H190, a histidine in a loop near the C-terminal end of the target, is the most distinctive residue of this site, because it offers an aromatic ring and polar nitrogens beside a mostly greasy surface. The target is a DUF4840 domain-containing protein from Myroides marinus, and the binder is a nanobody. All the structures here, and every effect on binding, are computed predictions; none has been measured.

The target sequence is: MNKVIRTKSFMLLFSLVGISFASCSSDDNSNMPVNEPVTLEEINGAYTGKAKIGQGNVVNEVNAAFLVKENVLSFEEFPIKEIVGSVIEDKSKVDETVAKIGKVEYKIDFKATLNNTKTAVIFDFTPKALELNVPEGEAVKKVVANVVAPVQGAFVKQGISVLSFQVDVDKVTVDGTEKGEFVKIKYVFHPFAKKSK

The starting nanobody is: QVQLQESGGGLVQAGGSLRLSCAASGNIRKGSDMGWYRQAPGKEREFVAGIFGVDVPLYADSVKGRFTISRDNAKNTVYLQMNSLKPEDTAVYYCAVLPNRFNPLFDDYAYWGQGTQVTVSS

In silico complex, binder last:
């Protein structure tokens, strides 16, 4: 039994990753699944999970999904709440404004390589800017969010296949002008489980 | 219940190298994620490099190609070889034992070392 002093309860997802091996005997971590061999083609498919989205001292969680195919990671509905909240004047209107914008597609190109032991796929993402038309009052603001991938992502298999990665929005422009005092938005997709076919 | 002992920090000229070590002791599960974060004055702590499980090294984009993380599982020790150091690498470097899931953004479940100063002069 492993007890860890912690501030949040993310151990639940790990137990759902099919820690089905029944050994309780105790002596070290040898009963935990190790990373199974993987291939590059195994990364392709649909993924679901909870994204953690941090901005300053605020962290929100949202359900999200994406598709991996042909070296592109694609969202049909990318989370935009924090971008909208950063650019509209009336913060009480953020949810209403997000609803008016609707679903925002977003695609991220990547290069993928196997690690030396062929037990993980390592991702180098090359995100492009995210463009939004944000209504406020009678006007529509043209927002360009600069997206970066500050760390490599990974795909591993431990009973089930999971993919984890991070992107940040580190600046936004509104109608061509960079917003001053922008607080970076961090998007952490960890872990996202591959759906069974 | 986990103690992390860091070593190897110091002052080095730009372009130089340092090797950080972090020995973990106490009741630590084999294959726990281990890694390095850094914090420069006036900046938030940021991920540098980590080993997911026992054999999946991941790097921040800012250090990829210059830094190499490795571990000696028999000694519960993780190493960070830092080459081609830049003044921008100046920071306190913290060793961490991470939750049993990789999470480079947040330290919610980590044990942390005391930190070791790395200073890169121009």
């Amino acid at each position: 039994m492993n007890k860890v002093i912690r501030t949040k309860s993310f151990m639940l997802l790990f137990s759902l990753v099919g820690i089905s091996f029944a050994s309780c005997s105790s002596d070290d971590n040898s009963n935990m699944p190790v990373n199974e061999p993987v291939t590059l083609e195994e990364i392709n498919g649909a993924y679901t999970g909870k994204a953690k989205i941090g901005q300053g001292n605020v962290v929100n969680e949202v359900n999200a999904a994406f598709l991996v195919k042909e070296n592109v990671l694609s969202f049909e509905e990318f989370p935009i709440k924090e971008i909208v909240g950063s650019v509209i004047e009336d913060k009480s209107k953020v949810d209403e404004t997000v609803a008016k914008i609707g679903k925002v597609e977003y695609k991220i190109d990547f290069k993928a390589t196997l690690n030396n032991t062929k037990t993980a796929v390592i991702f180098d993402f090359t995100p492009k800017a995210l463009e939004l038309n944000v209504p406020e009052g009678e006007a529509v603001k043209k927002v360009v969010a600069n997206v970066v991938a500050p760390v490599q992502g990974a795909f591993v298999k431990q009973g089930i296949s999971v993919l984890s990665f991070q992107v940040d929005v580190d600046k936004v422009t509104v109608d061509g002008t960079e917003k001053g005092e922008f607080v970076k938005i961090k998007y952490v997709f960890h872990p996202f489980a591959k759906k069974s076919k | 219940q986990v103690q992390l002992q860091e070593s190897g920090g110091g002052l080095v000229q730009a372009g130089g190298s340092l090797r950080l070590s972090c020995a973990a002791s106490g009741n630590i599960r084999k294959g726990s994620d281990m890694g390095w974060y850094r914090q420069a004055p006036g900046k938030e702590r940021e991920f540098v490099a980590g080993i997911f499980g026992v054999d999946v090294p991941l790097y921040a984009d800012s250090v990829k190609g210059r830094f190499t993380i490795s571990r000696d599982n028999a000694k519960n020790t993780v190493y960070l070889q830092m080459n081609s150091l830049k003044p921008e690498d100046t920071a306190v470097y913290y060793c961490a034992v991470l939750p049993n899931r990789f999470n480079p953004l947040f330290d919610d479940y980590a044990y942390w070392g005391q930190g070791t100063q790395v200073t890169v002069s121009s």

Both chains are numbered sequentially from their first residue, so the nanobody numbers follow no antibody scheme. In the starting model, the binder's CDR2 lies along the target's strands and loops. D55 hydrogen-bonds through its side chain to T117 and T119 and through its backbone to N115, V56 sits against A120, L58 covers I122 and A154, and the backbone of Y59 pairs with Q152. In CDR3, the backbone of F102 hydrogen-bonds to H190, while L105 and F106 cover aliphatic surface that includes V188. At the edges, the binder's E44 and K64 form salt bridges with the target's K186 and D124. This design is the first incumbent, the running best that each round of mutation starts from.

The first round combines D55L+R101G+F102Y, and the set is predicted to diminish binding strongly. The incumbent stays. Before the change, D55 holds N115, T117 and T119, R101 only grazes H190, and the backbone of F102 bonds to H190. Afterwards the model finds no reliable placement, so no new contacts can be described. Leucine cannot replace the hydrogen bonds of the D55 side chain, which probably contributes, but the three mutations are not separated.

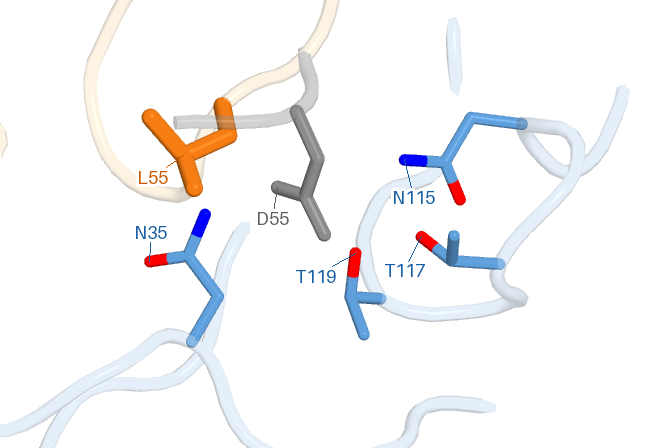
D55L in close-up, with the old side chain in gray, the new one in orange and the target's N35, N115, T117 and T119 in blue. Dashes in these pictures mark polar contacts in a single prediction; the text counts only contacts that most of the models share.

V56F+F106P+Y109F comes next and is predicted to be very harmful, so none of it is carried forward. V56 rests on A120, F106 covers K52, V59 and V188, and Y109 has no lasting contact with the target. The variant has no dependable pose. Phenylalanine may be too bulky beside A120, and proline gives up the aromatic surface of F106; the round cannot say which matters more.

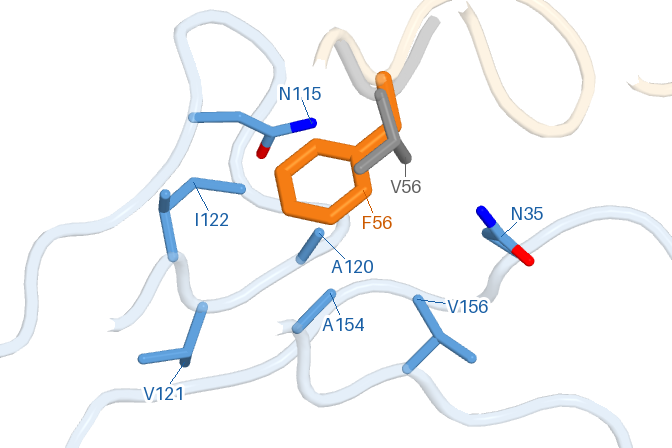
V56F in close-up, with the target's N35, N115, A120, V121, I122, A154 and V156.

In the third round a single mutation, L58M, is predicted to diminish binding severely, and the incumbent is kept. L58 sits in CDR2 against I122 and A154. Methionine is also hydrophobic, so loss of greasy character is not the obvious cause. Its longer, unbranched and more flexible chain may fill the same space less well, though with no trustworthy pose this remains a guess.

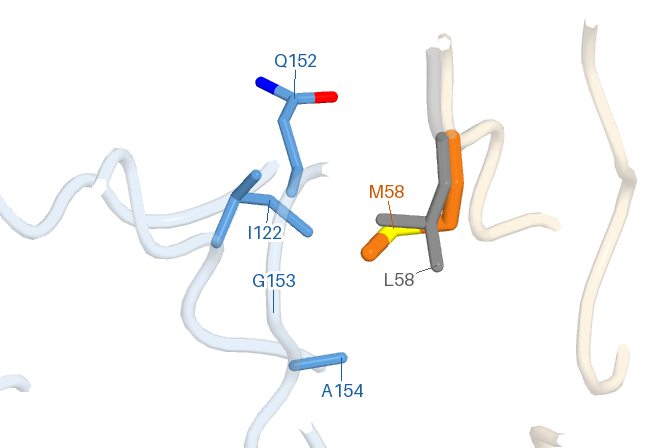
L58M in close-up, with the target's I122, Q152, G153 and A154.

V56I, tested alone, is predicted to be harmful by a wide margin, and V56 remains. The mutation adds only one carbon to the side chain facing A120, yet the model loses its confident placement. As the chemistry is otherwise so similar, size is the likeliest reason: this spot seems to have little room to spare.

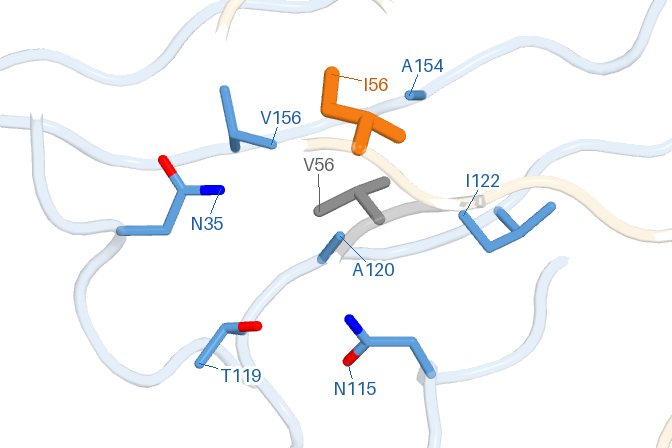
V56I in close-up, with the target's N35, N115, T119, A120, I122, A154 and V156.

The fifth round takes R29F by itself, which is predicted to diminish binding greatly; the incumbent does not change. R29, in CDR1, makes no steady contact with the target at this stage, and the variant yields no pose that can be relied on. The mutation swaps a positive charge for a greasy ring, but the contacts do not explain why the cost is so large.

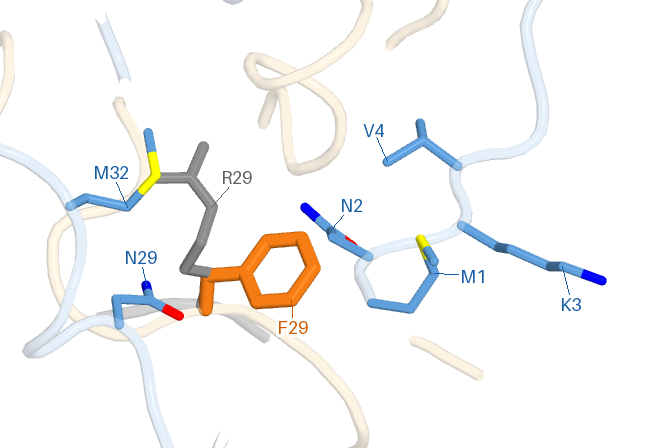
R29F in close-up, with the target's M1, N2, K3, V4, N29 and M32.

N100D, another single mutation, is predicted to boost binding, and it is carried forward into a new incumbent. Residue 100 lies in CDR3 and has no steady target contact as either asparagine or aspartate. The mutation adds a negative charge and the whole pose shifts, but no contact of the residue's own accounts for the gain.

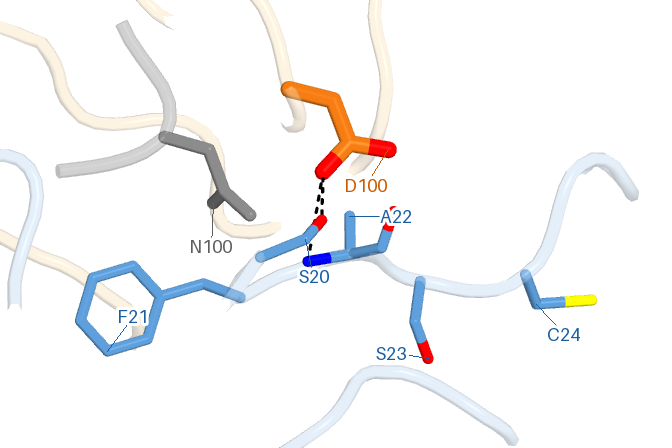
N100D in close-up, with the target's S20, F21, A22, S23 and C24.

On this new background, D55T is predicted to be strongly harmful, so D55 stays. In the incumbent, the aspartate's backbone bonds to N115 while its side chain hydrogen-bonds to T117 and rests against it. Threonine is small and can still form hydrogen bonds, but it has no negative charge. The loss of that charge may be why the model no longer settles on a confident arrangement.

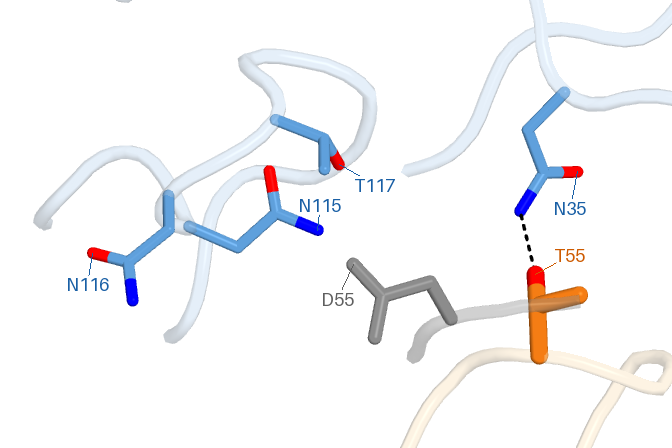
D55T in close-up, with the target's N35, N115, N116 and T117.

The eighth round joins V56L+R101S+D108R, a trio predicted to diminish binding sharply, and the incumbent holds. V56 lies on A120, R101 has no steady contact, and D108, in CDR3, comes only lightly near the target's R6. The modelled complex is again unreliable. A larger side chain at 56 and a positive charge facing R6 are both plausible problems, but their shares cannot be told apart.

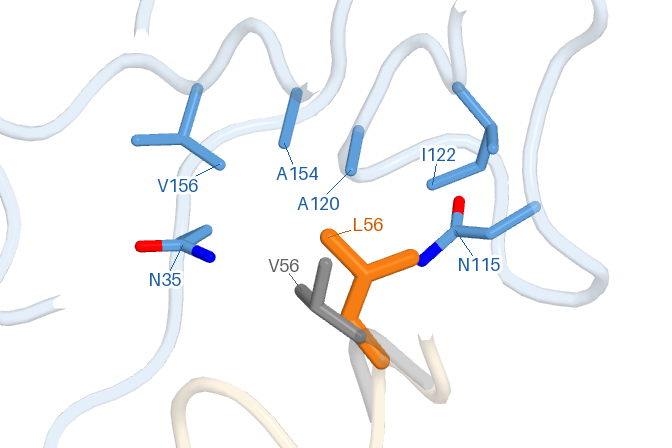
V56L in close-up, with the target's N35, N115, A120, I122, A154 and V156.

With S32N+V54T+L58I, the predicted effect is harmless: binding comes out about the same, and the incumbent is retained. S32 has no steady contact before or after. V54 loses its faint touch on M32, P33 and V34 when it becomes threonine. Isoleucine at 58 still covers I122 and Q152 but gives up A154. It remains hydrophobic and similar in size to leucine, which may be why this set is tolerated, although the pose moves and compensating effects could be hidden.

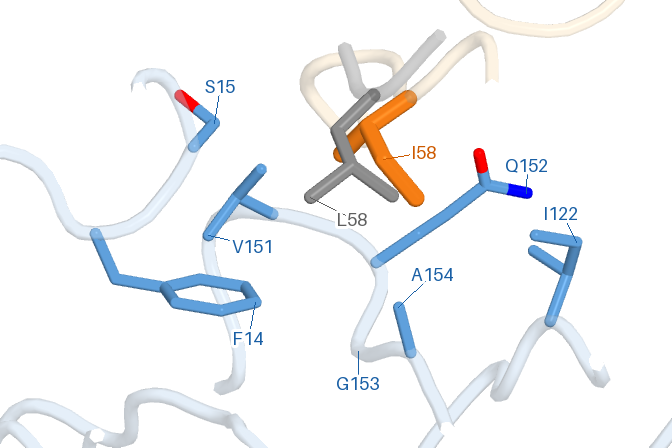
L58I in close-up, with the target's F14, S15, I122, V151, Q152, G153 and A154.

D55E+L58I+R101P is predicted to be harmful, plainly but less severely than the collapsed variants, and nothing from it is adopted. E55 hydrogen-bonds to T119 but loses the links to N115 and T117. I58 keeps Q152 and A154 and loses I122, while P101 just brushes V17. As the pose shifts, D33 gains a hydrogen bond to S15, F52 reaches L16 and V54 reaches P33, yet these additions do not rescue the prediction. Glutamate keeps the charge on a longer chain, so its reach may suit this loop less well, but the round does not isolate it.

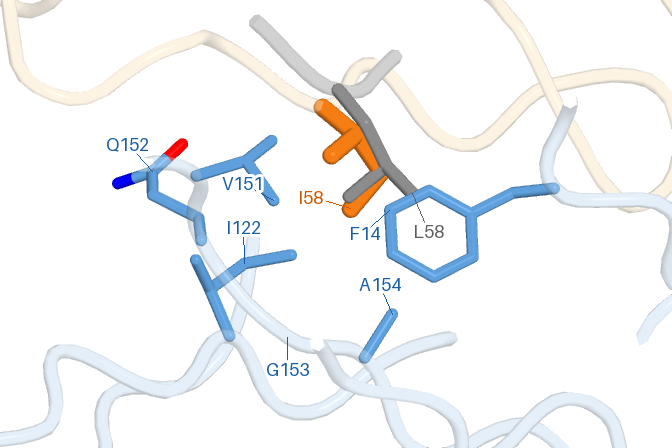
L58I in close-up, with the target's F14, I122, V151, Q152, G153 and A154.

Alone in its round, D108N is predicted to diminish binding strongly, and D108 is kept. The aspartate makes only slight contact with R6. Asparagine is nearly the same size but neutral, so the loss of a charge attraction to that arginine is a reasonable inference. Whether so light a contact can explain so large a drop is less certain, and the variant has no confident pose to consult.

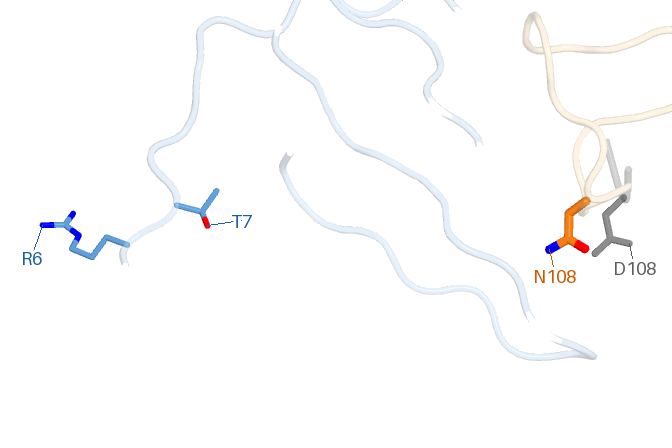
D108N in close-up, with the target's R6 and T7.

R29Y, also a single mutation, is predicted to be harmful to a moderate degree, and the arginine remains. Unlike R29, the tyrosine does find a partner, A22, and the shifted pose brings F52 against V17. More contact therefore does not mean better predicted binding here. The removal of the positive charge may matter, but the contacts do not show how.

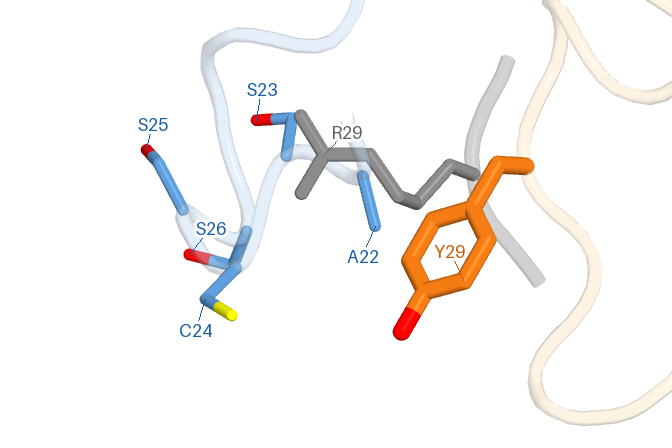
R29Y in close-up, with the target's A22, S23, C24, S25 and S26.

Y109A is predicted to be helpful on its own and joins N100D in the incumbent. Residue 109, in CDR3, has no steady target contact as tyrosine or as alanine. Removing the bulky ring accompanies a change of pose in which F102 comes to rest on A154, while D55 loses its hydrogen bond to T117. Relief of crowding within the loop is possible, but the contacts do not prove it.

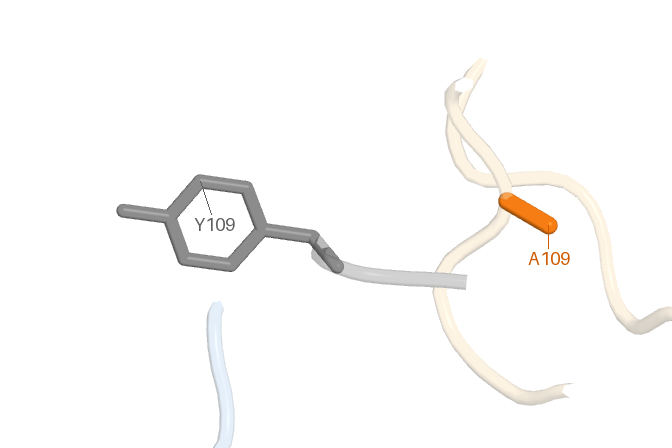
Y109A in close-up, where no target residue lies near enough to be drawn.

L58I+N103L+A110L is predicted to boost binding as a set, and all three mutations are carried forward. At 58, contact with I122 continues while A154 is exchanged for Q152. At 103, asparagine rests on H190, whereas leucine turns to V151 and F165, a greasy pair that suits its side chain. Residue 110 has no steady contact in either form. Y59 also settles on Q152 and F102 on H190. The new hydrophobic contact at 103 is the clearest candidate for the gain, but credit belongs to the group.

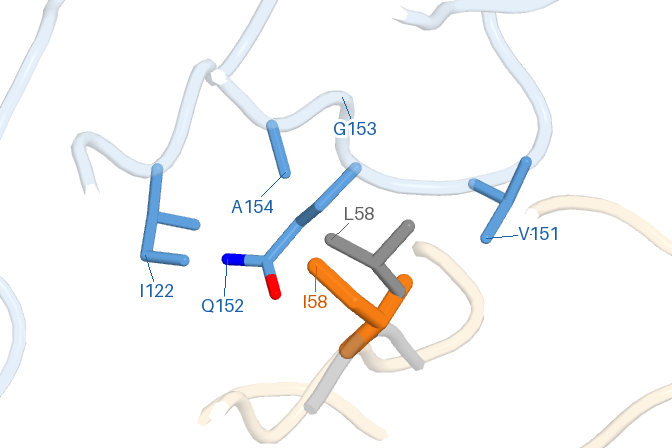
L58I in close-up, with the target's I122, V151, Q152, G153 and A154.

Then D55E+Y59N+L103K is predicted to be harmful, and the incumbent stands. E55 keeps the backbone bond to N115 and the contact with T117, but loses the side-chain hydrogen bonds to T117 and T119. N59 keeps the backbone bonds to Q152 and adds one from its side chain, though it no longer rests against that residue. K103 loses V151 and F165, where a charged side chain is probably a poor match. Any of these changes could contribute.

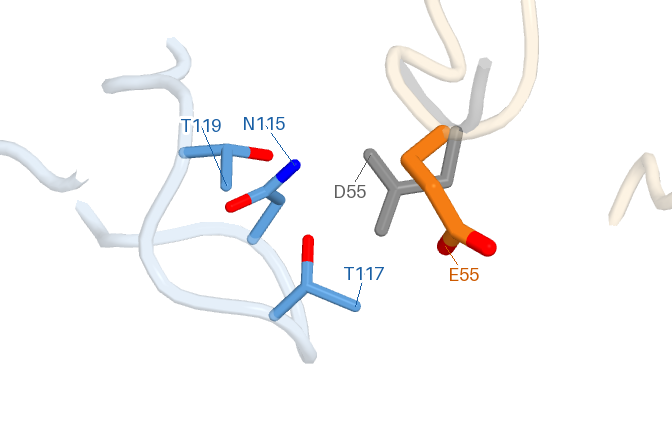
D55E in close-up, with the target's N115, T117 and T119.

The overall best is therefore the starting nanobody with N100D+Y109A+L58I+N103L+A110L, and its predicted binding is far better than that of the start.

The final sequence is: QVQLQESGGGLVQAGGSLRLSCAASGNIRKGSDMGWYRQAPGKEREFVAGIFGVDVPIYADSVKGRFTISRDNAKNTVYLQMNSLKPEDTAVYYCAVLPDRFLPLFDDALYWGQGTQVTVSS

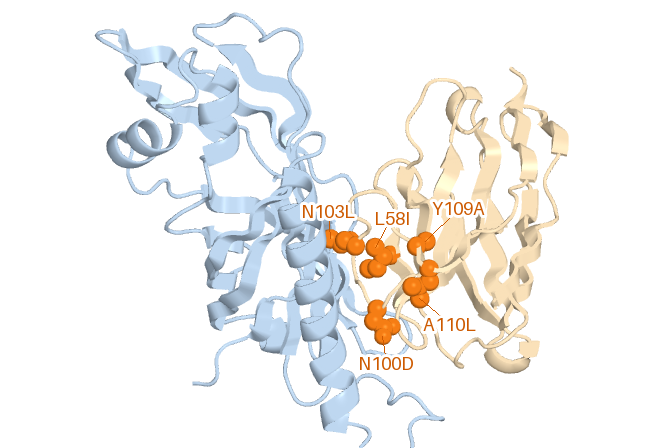
The whole final complex, with the target in pale blue, the binder in pale orange and the side chains that differ from the start as orange spheres.

In the predictions, this target favors a CDR2 that combines one short acid with compact greasy side chains. Aspartate at 55 is the preferred partner for N115, T117 and T119. Threonine alone costs a great deal, and glutamate and leucine appear only in losing combinations. Valine at 56 fits against A120, and every larger hydrophobic residue tried there accompanies a severe loss, with isoleucine showing it in isolation. At 58, facing I122 and Q152, leucine and isoleucine both serve, though isoleucine is never tested alone; methionine is best avoided. Y59 supports this stretch through its backbone bonds to Q152.

In CDR3, the predictions favor a hydrophobic residue at 103 for V151 and F165, and aromatic residues at 102, near S164 and H190, and at 106, near G54 and V59. The evidence for these three comes from contacts and combined mutations, so it is softer. An acid at 108 is worth keeping, since the neutral swap alone is very costly. Aspartate at 100 and alanine at 109 each help alone without touching the target, a reminder that residues outside the interface can matter. In CDR1, arginine at 29 is preferred to either aromatic residue tried.

One caution concerns the target's first two dozen or so residues, which resemble a secretion signal that the mature protein would normally lose. Contacts there, such as R101 with F10 and D108 with R6, deserve less trust than those with the strands and loops around A120, V151 and H190.